# Residue replacements in an antibody Fv against an archaeal DUF211 protein

The target is a DUF211 domain-containing protein from a Thermoproteota archaeon, possibly a single domain of it.

Target sequence: MLLGLSSNSKEDSNKKISITRLVFDVVKPHKPDIVELSEAIAKLNGVKRVDIDVKDYDSNIERLRLVTVGDSLDLEIIKKTIKEYGGNVASLDGVSTLGESEEEK

The site spans a helix bearing Glu36, Lys43 and Leu44, a second helix bearing Lys80, Lys83, Glu84 and Tyr85, and a loop from Pro29 to Pro32. The binder is an Fv whose residues are marked HC (heavy chain) or LC (light chain) and numbered sequentially along each chain; unmarked residues belong to the target.

Starting design: VH: EVQLLESGGGLVRPGGSLRLSCAASEFTIEDYIMVWVRQAPGKGLEWVSAIIAVLSITYYADSVKSRFTISRDNSKNTLYLQMNSLRAEDTAVYYCARRDSSGSLSFDLWGRGTLVTVSS VL: QSVLTQPPSVSAAPGQKVAVSCSGSSSNIGGSFVSWYQQLPGTAPKLLIYDSNKRPSGIPDRFSGSKSGTSATLGITGLQTGDEADYYCGTVGSSAGSLVFGGGTRLTVL

This is the structural model for those sequences.
Amino acid sequence: MLLGLSSNSKEDSNKKISITRLVFDVVKPHKPDIVELSEAIAKLNGVKRVDIDVKDYDSNIERLRLVTVGDSLDLEIIKKTIKEYGGNVASLDGVSTLGESEEEK
Amino acid sequence: EVQLLESGGGLVRPGGSLRLSCAASEFTIEDYIMVWVRQAPGKGLEWVSAIIAVLSITYYADSVKSRFTISRDNSKNTLYLQMNSLRAEDTAVYYCARRDSSGSLSFDLWGRGTLVTVSS
Amino acid sequence: QSVLTQPPSVSAAPGQKVAVSCSGSSSNIGGSFVSWYQQLPGTAPKLLIYDSNKRPSGIPDRFSGSKSGTSATLGITGLQTGDEADYYCGTVGSSAGSLVFGGGTRLTVL
Repeated sequence: MLLGLSSNSKEDSNKKISITRLVFDVVKPHKPDIVELSEAIAKLNGVKRVDIDVKDYDSNIERLRLVTVGDSLDLEIIKKTIKEYGGNVASLDGVSTLGESEEEK
Repeated sequence: EVQLLESGGGLVRPGGSLRLSCAASEFTIEDYIMVWVRQAPGKGLEWVSAIIAVLSITYYADSVKSRFTISRDNSKNTLYLQMNSLRAEDTAVYYCARRDSSGSLSFDLWGRGTLVTVSS
Repeated sequence: QSVLTQPPSVSAAPGQKVAVSCSGSSSNIGGSFVSWYQQLPGTAPKLLIYDSNKRPSGIPDRFSGSKSGTSATLGITGLQTGDEADYYCGTVGSSAGSLVFGGGTRLTVL
């Protein structure tokens, strides 16, 4: 009876979960610039589009709405990339998630 | 203890090559932006090269571009600087440094440095 | 050649105070945070101030930093002979991986 108990993963279902869109509220200094940040995020696996809009700014910092769109987006890797480029995620303001069955392939 | 230790410095002739190593203790080098900074005798600090953690994107100062290559071996927890076509002006103490993970754009851990002397 | 300008030297007596300036432009200091590094004779640099005005753990509060426009200032009060060192300002360069430094300021405590 105990021999039949293996580790059980929430990923054992026949449905794959894919994050397709993430929206971040980001605070960062003006440098490095948003062009460099957008290019870095666009290079990450699964990312198809990056949109960054400056919503507010002062002499020291800028506030950004940062949208990533793609397939199977990795939240933690994107957040780490934002930090490497001087940004701090103040909040995660949006998420889109898609469920797919392997039978549909 | 958390530390960085450079090695591989020495005397080399102009046009020669050296490879510097920077071994990290008690933290995972793969998780951090790592840099090389040099200091010529009696002079100030000069940034040389960097490697980004997530994408391993590399950056180089114009003075060393195409001659130097930064890399790391995560299985050995070690950063490298391959220096080719060395010139007299490359003579310096070479430091490796770790960038703070909080996004502060500052370098919170430095090695002791290794001396590279380029002389005929 | 340094894009950030620091005085070559400053001096003051023990117990006094001193300011070390760092002048840049809108393309460096004006657009980012400033860090300060202490280099004691014969040693590696050590982070002293980050994010223009914050101290790492272990740095006493007699060290302070500020930034205004395109300039930054390191303030040191209650000077001690052990503060005799070279001080460098730094900020992010043209890319996320790059860094520019000031030319350094030698502090002498007389």

All structures and binding changes here are computed, not measured. Each mutant is built on and compared with the reference, the best design so far, which is initially the starting design.

## HC S102Y

HC Ser102, in CDR-H3, grazes Lys83 and Asn88. Tyrosine here brings a large predicted loss, and the mutant cannot be placed reliably on the target. The ring may be too bulky for this loop position.

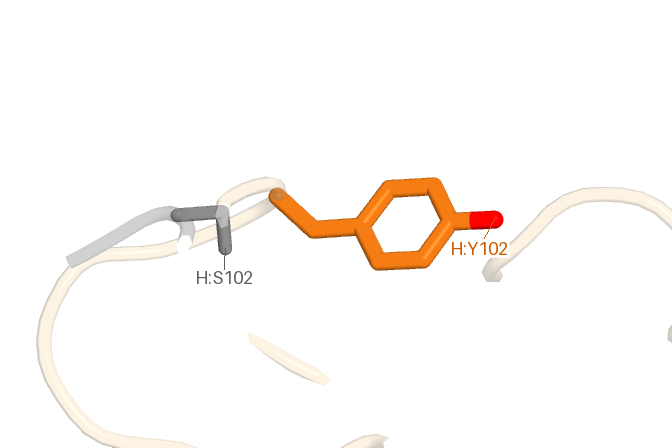
Close-up of HC S102Y, with old side chains gray and new ones orange; target residues, blue in these views, are too distant to be drawn here. Throughout, dashed lines are the polar contacts of just the one model drawn; a bond that most other predictions lack is treated as absent in the text.

## HC I57P + LC G31S + LC S32G

HC Ile57 lightly touches Lys43 and Tyr85. In CDR-L1, LC Gly31 hydrogen-bonds backbone to backbone with His30 and Lys31, and LC Ser32 brushes Pro29 and Lys31. The modelled interaction gets much weaker, with no dependable pose. All three replacements alter backbone flexibility, and any could be responsible.

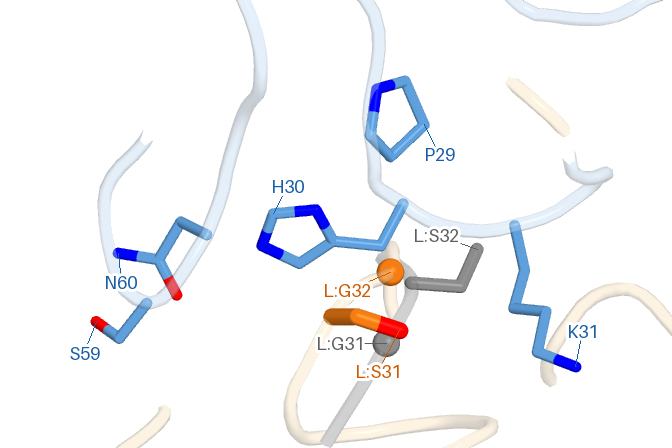
LC G31S and LC S32G, overlaid on the reference pose, beside Pro29, His30 and Lys31.

## HC V54Y + HC L105R + LC V92D

HC Val54 packs against Lys80 and Glu84, and its backbone bonds to Glu84. HC Leu105 rests on Gly86, and LC Val92 on Lys31. This mutant is predicted to bind far worse, and its placement is uncertain. An aromatic ring and two charges replace aliphatic contacts together, so their effects cannot be separated.

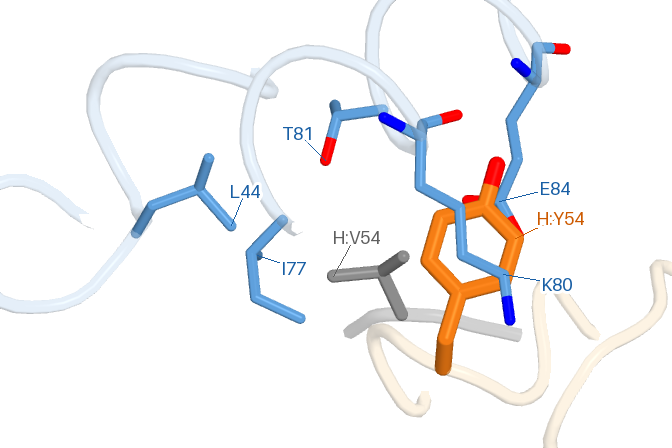
HC V54Y, overlaid on the reference pose, near Lys80, Thr81 and Glu84.

## HC V54Y + HC G103S + LC S95R

HC Val54 lies against the second helix, HC Gly103 skims Lys83 and Gly86, and LC Ser95 just reaches Glu36. Predicted affinity is much lower, and no credible complex emerges. Both mutants containing HC V54Y fare badly, which suggests crowding at the helix, although neither isolates that replacement.

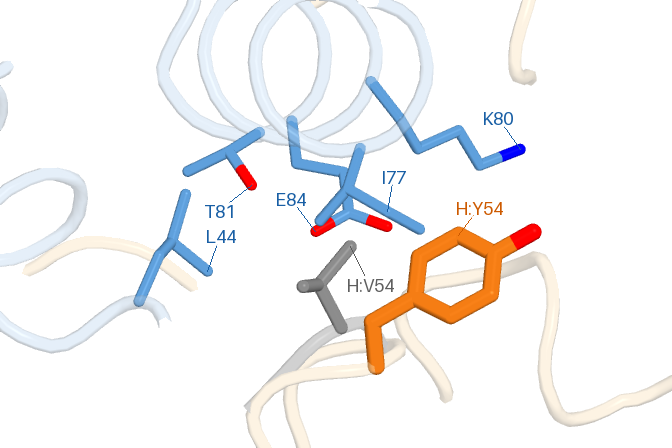
HC V54Y with Leu44, Ile77, Lys80, Thr81 and Glu84.

## LC G31L

LC Gly31 meets His30 and Lys31 through its backbone. With leucine, predicted affinity is about the same, and the reference is kept. The pose differs, however: LC Leu31 packs on Asp56, Tyr57, Asp58 and Ile61. The new packing may compensate for leaving the original backbone pairing.

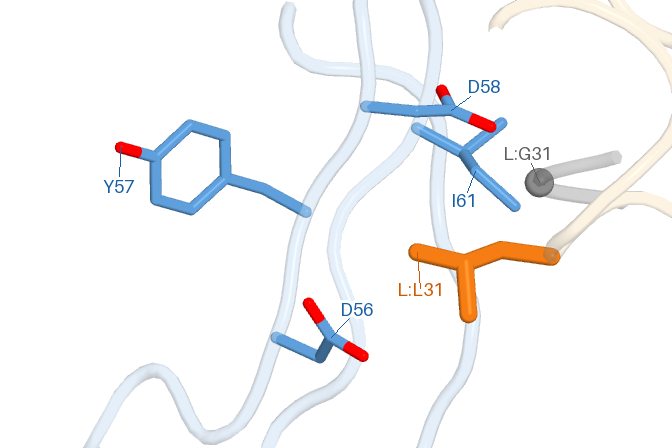
LC G31L near Asp56, Tyr57, Asp58 and Ile61, with the old binder overlaid on the new pose.

## LC V92Q

LC Val92, in CDR-L3, packs on Lys31. Glutamine gives a predicted gain, and this mutant becomes the reference. LC Gln92 reaches both Lys31 and Pro32, while HC Ile52 gains packing on Glu84. A longer, neutral, polar side chain plausibly covers more of the loop while suiting its charged surroundings.

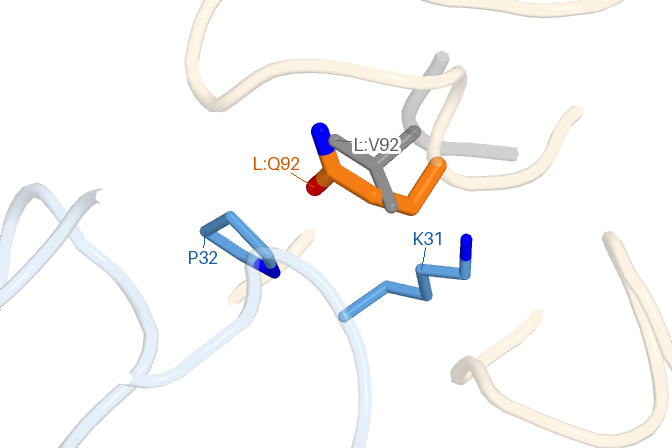
LC V92Q with Lys31 and Pro32.

## LC S27G

LC Ser27 makes only marginal contact with Lys31. Its replacement is predicted to destabilize the complex greatly. The Fv adopts another pose, in which the LC Gly27 backbone bonds to Asp58. Serine may help hold CDR-L1 in shape, a role its slight target contact would not reveal.

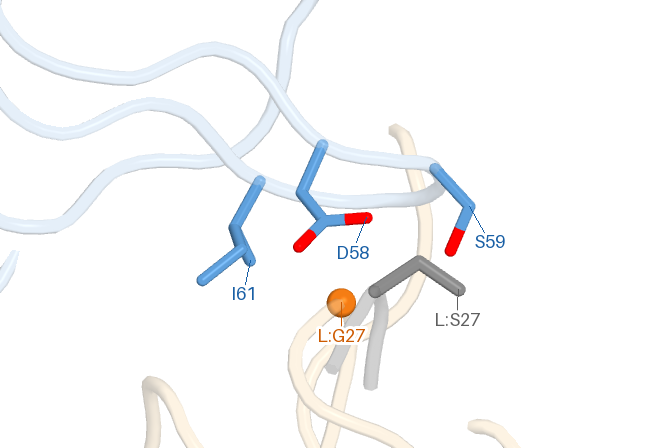
LC S27G near Asp58, Ser59 and Ile61, with the old binder overlaid on the new pose.

## LC F33I

LC Phe33 packs against Pro29. With isoleucine, the modelled interaction gets weaker. LC Ile33 hardly reaches the proline, probably because a short, branched side chain cannot supply the flat aromatic face that proline rings favor.

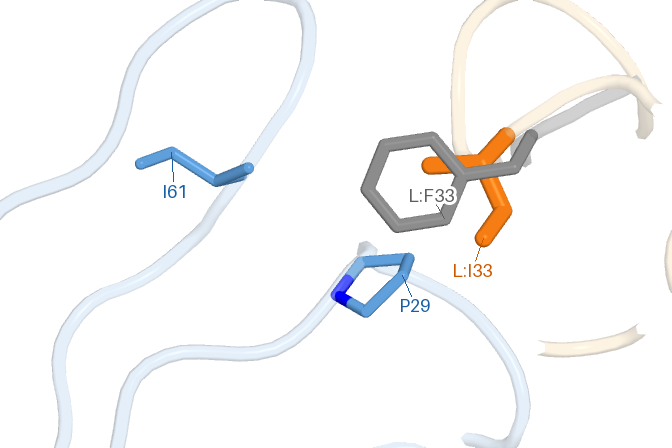
LC F33I with Pro29 and Ile61.

## LC A96F

LC Ala96 sits against Tyr85 and forms a backbone hydrogen bond to Glu36. Phenylalanine produces a large predicted loss and leaves the binding mode unresolved. Such a close approach likely allows room for a methyl group but not a ring.

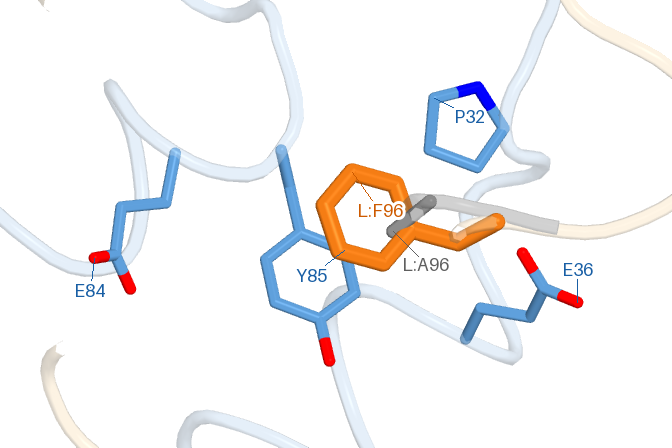
LC A96F among Pro32, Glu36, Glu84 and Tyr85.

## LC G31V

LC Gly31 pairs with the backbone of His30 and Lys31. The valine mutant is predicted to bind far worse and has no reliable pose. A side chain may obstruct this pairing, and valine, unlike leucine, apparently finds no compensating arrangement.

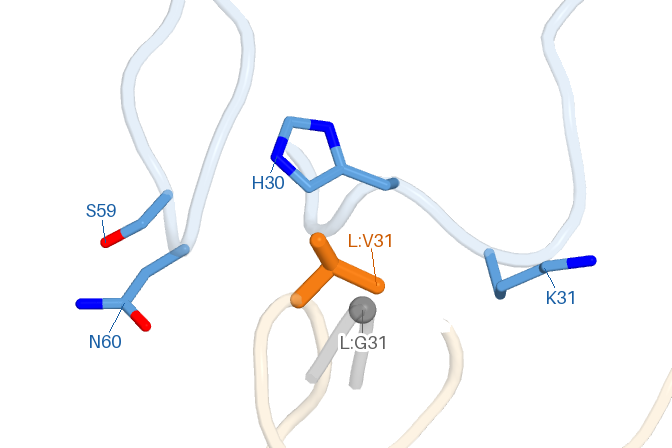
LC G31V, overlaid on the reference pose, near His30, Lys31, Ser59 and Asn60.

## HC L55D

HC Leu55, in CDR-H2, covers Ala40, Lys43 and Leu44. Predicted affinity is much lower with aspartate, and the Fv finds no well-defined position. Despite the lysine's charge, this patch seems to call for nonpolar packing, where a carboxylate would be costly to bury.

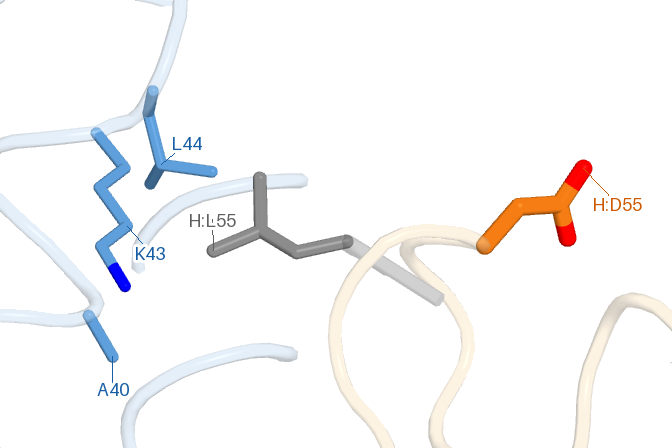
HC L55D, overlaid on the reference pose, against Ala40, Lys43 and Leu44.

## HC I57S + HC S101H + HC G103Y

HC Ile57 grazes Lys43 and Tyr85, HC Ser101 brushes Lys83, and HC Gly103 has no persistent contact in this reference. The combination is predicted to bind worse. HC His101 still only brushes Lys83, and neither HC Ser57 nor HC Tyr103 engages the target steadily. Losing the isoleucine's light contacts may contribute, but that change is not isolated.

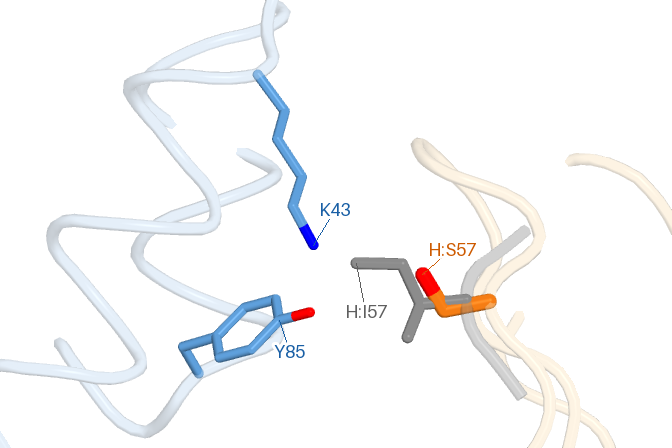
HC I57S with Lys43 and Tyr85.

## LC S32W

LC Ser32 lies at the edge of Pro29 and Lys31. Tryptophan is predicted to destabilize the complex severely, and no trustworthy pose results. The indole probably crowds the place where CDR-L1 meets the target loop.

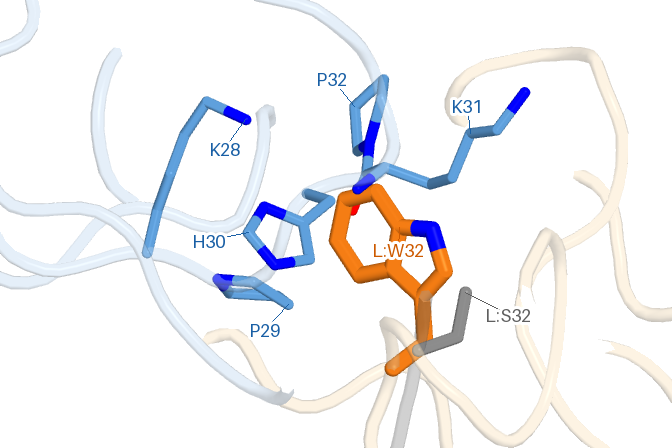
LC S32W, overlaid on the reference pose, beside Lys28 through Pro32.

## HC S101Y + LC G31S + LC Q92R

HC Ser101 lightly touches Lys83, LC Gly31 bonds to the His30 and Lys31 backbone, and LC Gln92 packs on Lys31 and Pro32. The predicted loss is large, with the pose left in doubt. Arginine could repel Lys31, and serine could disturb the backbone pairing, but no single replacement can be blamed.

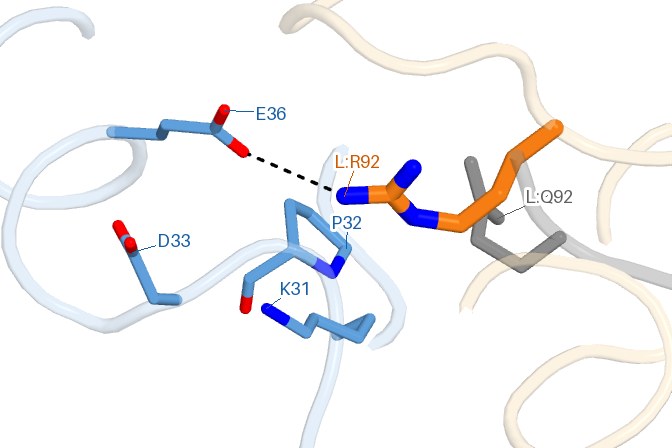
LC Q92R near Lys31, Pro32, Asp33 and Glu36.

## LC Q92M

LC Gln92 lies across Lys31 and Pro32. With methionine, the modelled interaction gets much weaker. LC Met92 packs on the same residues, but the pose shifts and HC Arg99 loses a hydrogen bond to the Lys83 backbone. Reach alone seems insufficient; glutamine's amide may matter, though the contacts do not show how.

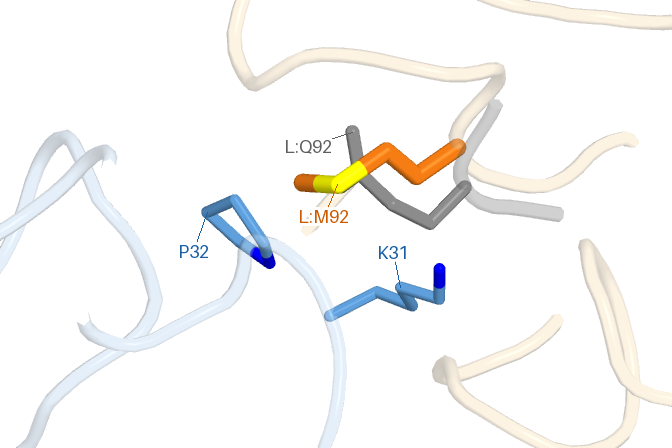
LC Q92M with Lys31 and Pro32.

## HC I52Y + HC S101H + HC G103Y

HC Ile52 packs on Glu84, HC Ser101 skims Lys83, and HC Gly103 lacks a steady partner. Predicted affinity is higher, and all three replacements enter the reference. HC Tyr52 spans Glu84 and Tyr85, although HC Tyr59 loses its hydrogen bond to Glu36. HC His101 remains marginal, and HC Tyr103 has no lasting contact.

The same CDR-H3 pair gives a predicted loss alongside HC I57S. That contrast points to the broader packing of HC Tyr52, the retention of HC Ile57, or both.

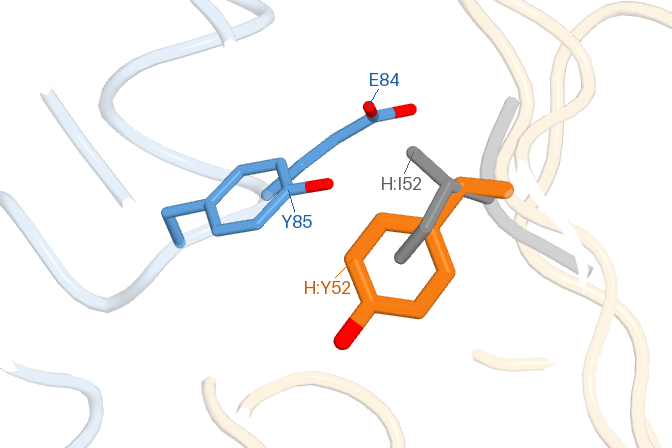
HC I52Y with Glu84 and Tyr85.

## HC L105P

HC Leu105 has no consistent target contact in this reference. Proline is predicted to stabilize the complex and is carried forward. It makes no steady contact either, but the HC His101 backbone now bonds to Lys83, and HC Tyr103 packs on Val27 and Lys28. Proline likely restrains CDR-H3 in a shape that presents these neighbors to the target.

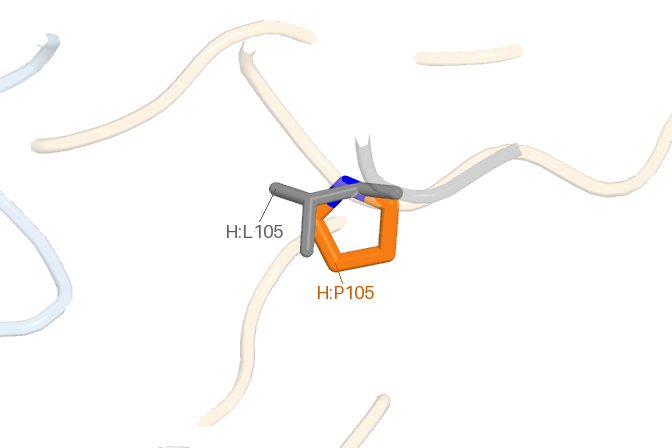
HC L105P, with no target residue near enough to be drawn.

## The resulting design and what the target favors

The best design carries HC I52Y + HC S101H + HC G103Y + HC L105P + LC V92Q. It is predicted to bind far better than the starting design, with a confidently modelled interface.

Final design: VH: EVQLLESGGGLVRPGGSLRLSCAASEFTIEDYIMVWVRQAPGKGLEWVSAIYAVLSITYYADSVKSRFTISRDNSKNTLYLQMNSLRAEDTAVYYCARRDHSYSPSFDLWGRGTLVTVSS VL: QSVLTQPPSVSAAPGQKVAVSCSGSSSNIGGSFVSWYQQLPGTAPKLLIYDSNKRPSGIPDRFSGSKSGTSATLGITGLQTGDEADYYCGTQGSSAGSLVFGGGTRLTVL

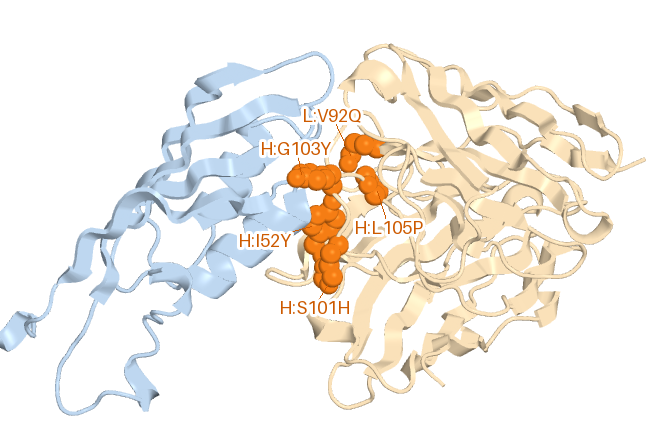
The whole final complex, with the target pale blue, the binder pale orange and side chains that differ from the start as orange spheres.

On the helices, the predictions favor a heavy chain that surrounds Glu84 with HC Ile33, aromatic HC Tyr52 and compact HC Val54, supported by backbone bonds from HC Ala53 and HC Val54. Acidic HC Asp31 forms a salt bridge with Lys80, and HC Tyr59 bonds to Tyr85, though neither is varied here. HC position 55 favors a nonpolar side chain against Lys43 and Leu44. In CDR-H3, proline at 105 appears to position HC His101 at Lys83 and the HC Tyr103 ring over Val27, Lys28, Pro29 and Asn88.

On the light chain, the predictions favor glycine at 31 for pairing with the target loop's backbone, an aromatic ring at 33 against Pro29, and glutamine at 92 across Lys31 and Pro32. Small residues suit LC positions 32 and 96, the latter lying close to Glu36 and Tyr85.

The predictions disfavor large rings at HC 102, LC 32 and LC 96, and possibly HC 54. They also argue against aspartate at HC 55, glycine at LC 27, valine at LC 31, isoleucine at LC 33 and methionine at LC 92. Positions with little target contact deserve care, since replacements there can shift predicted affinity in either direction.